# Mutating a nanobody against a DUF385 domain-containing protein

The target is a DUF385 domain-containing protein from the Terrabacteria group.

Target sequence: MLTLEVRGRTSGKIITFPLVVTPIEDQRYLVSMLGNDAQWVKNVRAASGKAYIRCGKRTEVRLEDVPAQQRPPILKKYLQRAPGARPHIPVNKDAPLVEFEKVAADYPVFRIIPVS

Starting nanobody, numbered sequentially along its chain: QVQLQESGGGLVMTGGSLRLSCAVSGRTDSIITMAWFRQAPGKEREFVSGMAWSKDYSYSADSVKDRFTISRDKTKNTVYLQMNSLKPEDTAVYYCAAELRGYEGLGFRPEEFAYWGQGTQVTVSS

Every structure and every effect on binding described here comes from computation, not experiment.

## Candidate 1

In the presence of Arg101→Glu and Leu106→Phe, both in CDR3, predicted binding is enhanced. Arg101 has no stable partner, whereas Glu101 lies against target Leu34 and Gln39 and hydrogen-bonds to the latter's backbone. Leu106 reaches only target Met1; the larger ring also covers Pro18, Leu19 and Val20, plausibly burying more nonpolar surface. Either mutation could be responsible, and both enter the template, the best design so far.

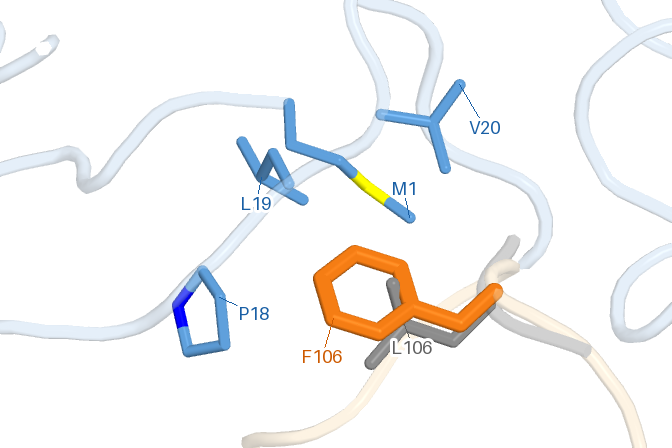
Leu106→Phe beside target Met1, Pro18, Leu19 and Val20, with the old side chain gray, the new one orange and target residues blue. Dashes in these pictures mark polar contacts in a single prediction; the text goes by what most predictions agree on, which may be fewer bonds.

## Candidate 2

Versus the template, the variant with Gly105→Leu and Phe106→Asp is predicted to be much the weaker binder. It cannot be placed reliably on the target, so its contacts are unknown. Gly105 lies close to target Val20, Met33, Tyr78 and Gly84, where leucine may not fit, while aspartate replaces a hydrophobic ring with a charge.

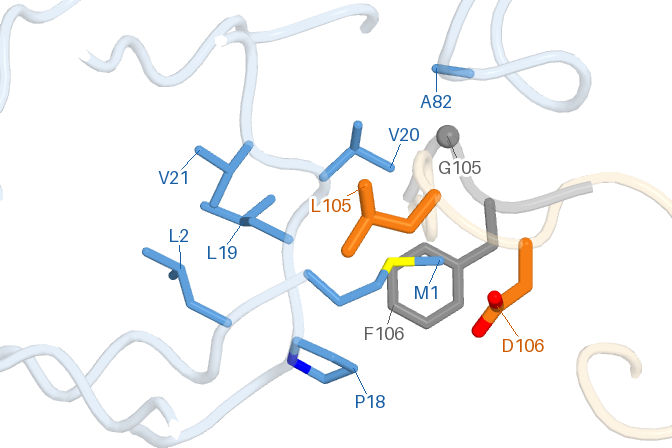
Gly105→Leu and Phe106→Asp, superimposed on the template's pose, near target Met1, Pro18, Val20 and Ala82.

## Candidate 3

Carrying Gly50→Arg in CDR2 and Gly102→Trp in CDR3, the binder is severely impaired in computed binding relative to the template. Gly50 grazes target Pro87, and Gly102 grazes target Phe17 and Pro18. Large side chains could crowd these sites or distort the loops, but no dependable complex emerges to show how.

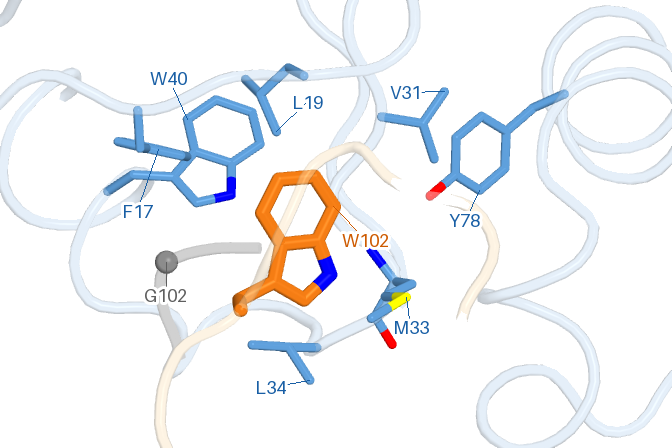
Gly102→Trp, superimposed on the template's pose, near target Phe17, Leu19, Met33 and Trp40.

## Candidate 4

Grafting Tyr57→Asn and Tyr103→Arg onto the template improves its modelled grip. In CDR2, Tyr57 rests on target His88 and Pro90. Asn57 instead meets Pro87 and Pro90, and its compact amide hydrogen-bonds to the target backbone at Arg86 and Pro87. In CDR3, Tyr103 only brushes target Met33, whereas Arg103 lies against Pro18.

Binder Gly105 also gains a main-chain hydrogen bond with target Gly84. The added bonds may explain the improvement, and both mutations are carried forward.

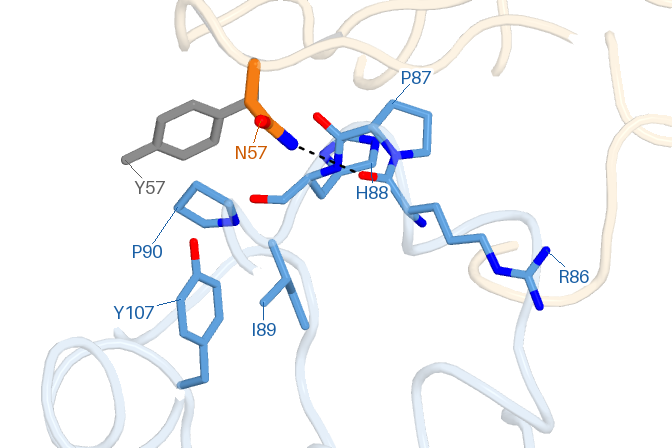
Tyr57→Asn beside target Arg86, Pro87, His88 and Pro90.

## Candidate 5

Swap in Glu104→Leu and Gly105→Ser, and the nanobody is expected to bind far more weakly. Glu104 sits against target Phe17, Leu19, Met33 and Leu34. Leucine might seem suited to these nonpolar neighbours, yet it keeps only a marginal contact with Met33. Ser105 loses the bond to target Gly84, suggesting that the loop no longer seats closely.

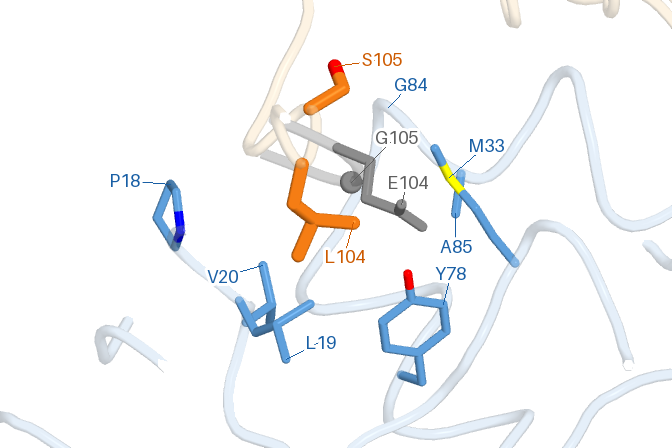
Glu104→Leu and Gly105→Ser near target Leu19, Met33 and Gly84.

## Candidate 6

With Ile32→Tyr in CDR1 and Phe106→Tyr in CDR3, predicted binding is greatly diminished. In the template, Ile32 contacts target Leu34 and Phe106 covers the nonpolar patch around target Pro18. Extra bulk at the first site or a hydroxyl at the second could be costly, but the variant's placement is too uncertain to tell.

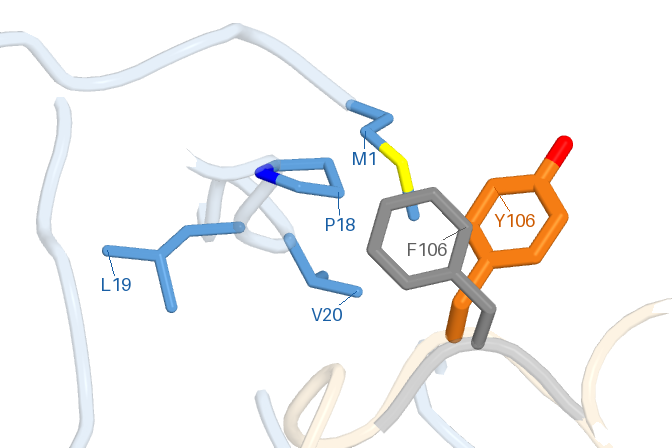
Phe106→Tyr beside target Met1, Pro18, Leu19 and Val20.

## Candidate 7

Compared with the template, the variant with Ile32→Met and Gly105→Asn is modelled as a far weaker binder. Met32 keeps target Leu34 and adds His88, while Asn105 presses against target Met33 and Gly84 without glycine's backbone bond. Binder Asn57 also loses its bond to target Arg86, and binder Glu104 exchanges packing with target Met33 for Ser32 and Trp40. The new contacts apparently do not repay the losses.

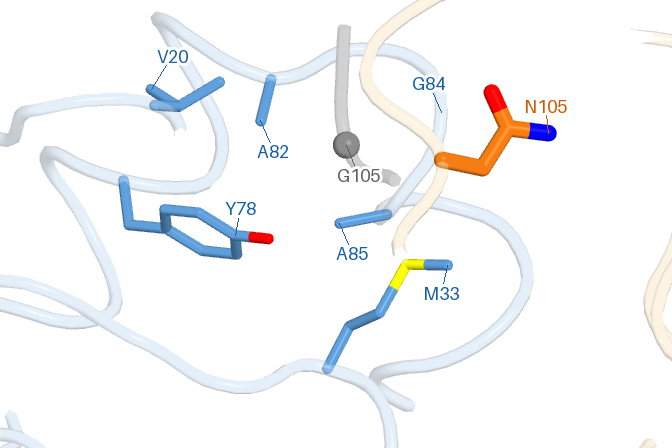
Gly105→Asn among target Val20, Met33, Tyr78 and Gly84.

## Candidate 8

Bearing Glu101→Pro and Gly105→Phe, the binder falls far below the template in predicted binding. Pro101 gives up glutamate's contacts with target Phe17, Leu34 and Gln39. Phe105 finds target Pro18, Leu19 and Val20 but forfeits the bond to Gly84. Both mutations restrict backbone freedom and may therefore reshape CDR3.

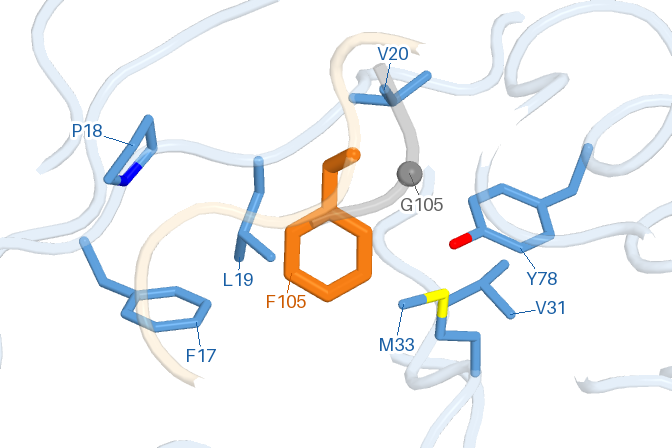
Gly105→Phe near target Pro18, Leu19, Val20 and Met33.

## Candidate 9

Introducing Glu101→Arg and Phe106→Asp into the template greatly loosens its computed grip. Arg101 has no lasting contact. Asp106 leaves most of the ring's patch and settles among target Val20, Met33, Tyr78 and Ala82, hydrogen-bonding to Tyr78 and the backbones of Val20 and Gly84. Burying a carboxylate in such nonpolar surroundings may cost more than these bonds return. Binder Asn57 also loses both bonds to the target backbone.

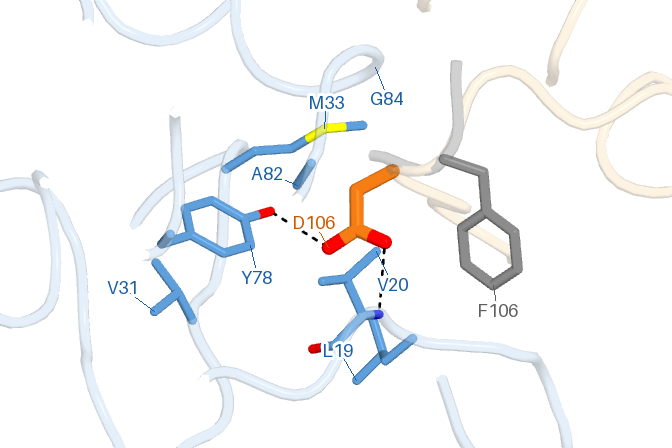
Phe106→Asp among target Val20, Met33, Tyr78, Ala82 and Gly84.

## Candidate 10

Swap in Lys55→Arg and Gly105→Tyr, and the predicted result is a much weaker binder. In CDR2, Lys55 hydrogen-bonds to target Tyr107; arginine preserves the charge but not the bond. Tyr105 reaches target Met1 and loses the bond to Gly84, while binder Phe106 slips off target Pro18 and Leu19. The adjacent rings may be competing for space.

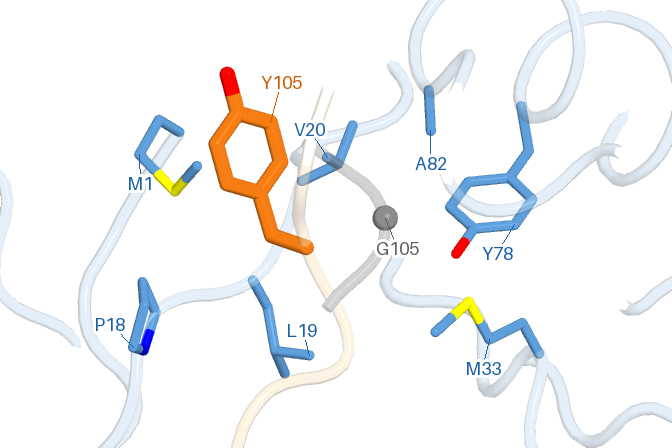
Gly105→Tyr near target Met1, Pro18, Leu19 and Val20.

## Candidate 11

In the presence of Glu101→Arg and Phe108→Leu, both in CDR3, modelled binding is enhanced. Arg101 again surrenders glutamate's contacts, so these appear dispensable. Leu108 touches the same target residues as phenylalanine (Pro83, Gly84 and Pro87), and binder Thr33 gains contact with Pro87. A smaller side chain may let the surfaces settle together, although the contacts do not clearly explain the gain or separate the mutations. Both join the template.

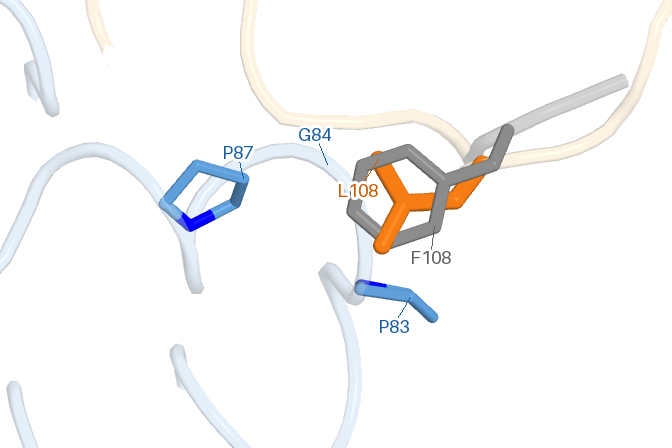
Phe108→Leu against target Pro83, Gly84 and Pro87.

## Candidate 12

Versus this template, the variant with Asn57→His and Glu104→Phe is predicted to bind far less well. His57 retains target Pro90 but loses Pro87. The template's Glu104 hydrogen-bonds to target Ser32 and Trp40 and to the backbones of Pro18 and Met33, whereas Phe104 merely skims Pro18. A phenyl ring cannot replace a carboxylate's hydrogen bonds, which probably contributes to the decline. Binder Arg103 also loses target Pro18, and Gly105 its backbone bond.

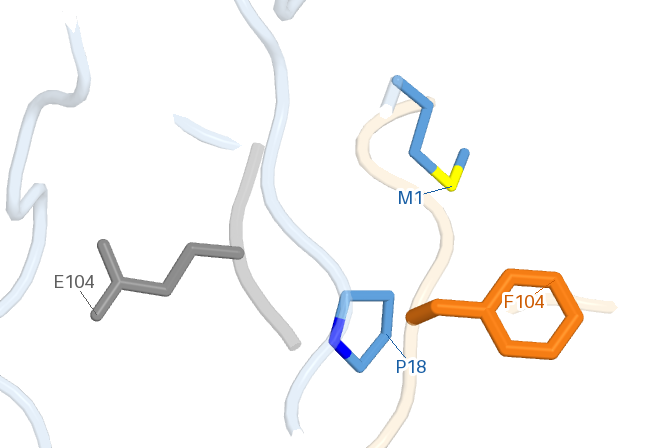
Glu104→Phe near target Met1 and Pro18, with the template superimposed on the new pose.

## Candidate 13

Carrying Gly105→Ser and Gly107→Gln, the binder is heavily impaired in expected binding. Gln107 makes fuller contact with target Pro83 than glycine does, but Ser105 loses the bond to Gly84. Binder Glu104 also loses its bonds to target Pro18 and Ser32, suggesting that the disturbance spreads along the loop.

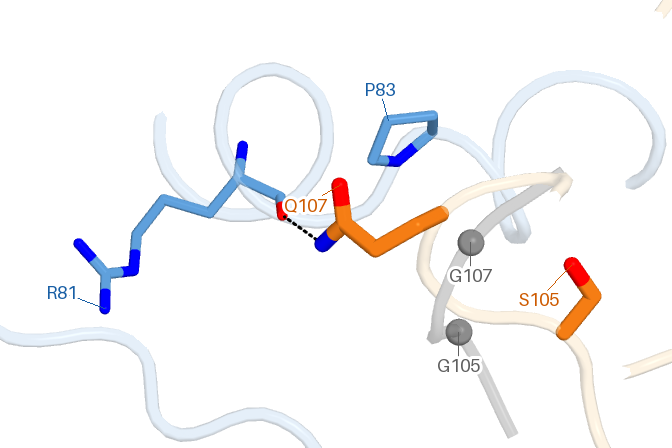
Gly105→Ser and Gly107→Gln near target Arg81 and Pro83, with the template superimposed on the new pose.

## Candidate 14

Grafting Ser58→Ala and Gly105→Tyr onto the template sharply loosens its predicted grip. Position 58, in CDR2, hardly touches the target with either side chain. Tyr105 only brushes target Val20 and lacks the bond to Gly84, while binder Glu104 and Phe106 lose their respective bond and packing with target Pro18. The tyrosine is thus the likelier cause, though it is not tested alone.

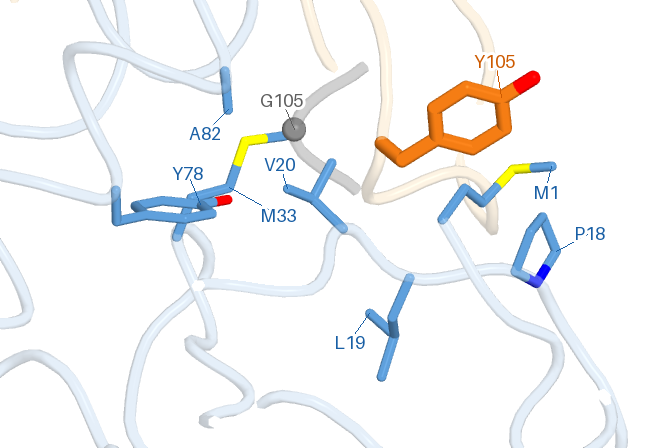
Gly105→Tyr near target Pro18, Val20, Met33 and Tyr78.

## Candidate 15

Swap in Asp56→Gly and Arg103→Tyr, and computed binding ends up far weaker. Position 56, in CDR2, has no persistent target contact before or after, and both residues at 103 lie against target Pro18, so direct contacts do not explain the result. Loop shape may change, since binder Thr33 loses target Pro87, and Glu104 loses target Phe17 and its bond to Pro18.

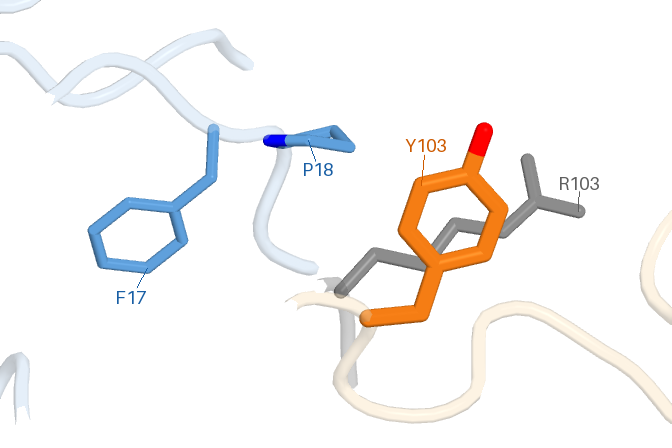
Arg103→Tyr beside target Phe17 and Pro18.

## What the target wants from a binder

Candidate 11 is the best design and is predicted to bind far better than the starting nanobody. It carries Tyr57→Asn, Tyr103→Arg, Leu106→Phe and Phe108→Leu, with position 101 restored to arginine.

Final sequence: QVQLQESGGGLVMTGGSLRLSCAVSGRTDSIITMAWFRQAPGKEREFVSGMAWSKDNSYSADSVKDRFTISRDKTKNTVYLQMNSLKPEDTAVYYCAAELRGREGFGLRPEEFAYWGQGTQVTVSS

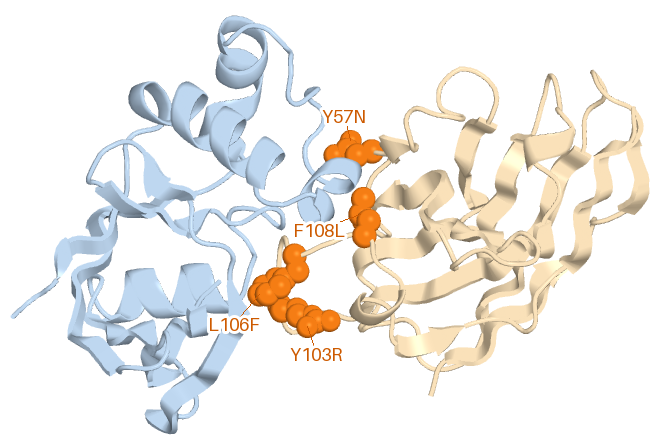
The final complex, with the target pale blue, the binder pale orange and side chains that differ from the start as orange spheres.

The predictions favor an interface built around three consecutive CDR3 residues. Glu104 supplies hydrogen-bond acceptors for target Ser32, Trp40 and the Met33 backbone. Gly105, having no side chain, can approach closely enough to bond with target Gly84. Phe106 lays a nonpolar ring across target Met1, Pro18, Leu19 and Val20.

Around this core, the favored design places hydrophobic Leu108 and small, polar Asn57 against the target's proline-rich stretch from Pro83 to Pro90, with Arg103 on target Pro18. Binder Ile32, Thr33, Ala52, Lys55 and Tyr59 provide supporting contacts, while position 101 need not touch the target.

The predictions disfavor hydrophobic replacements for Glu104, aspartate or tyrosine at 106, and every side chain tried at 105. Each was tested alongside another mutation, so individual blame remains an inference, but the most consistent pattern argues for keeping glycine at 105 rather than filling the space around it.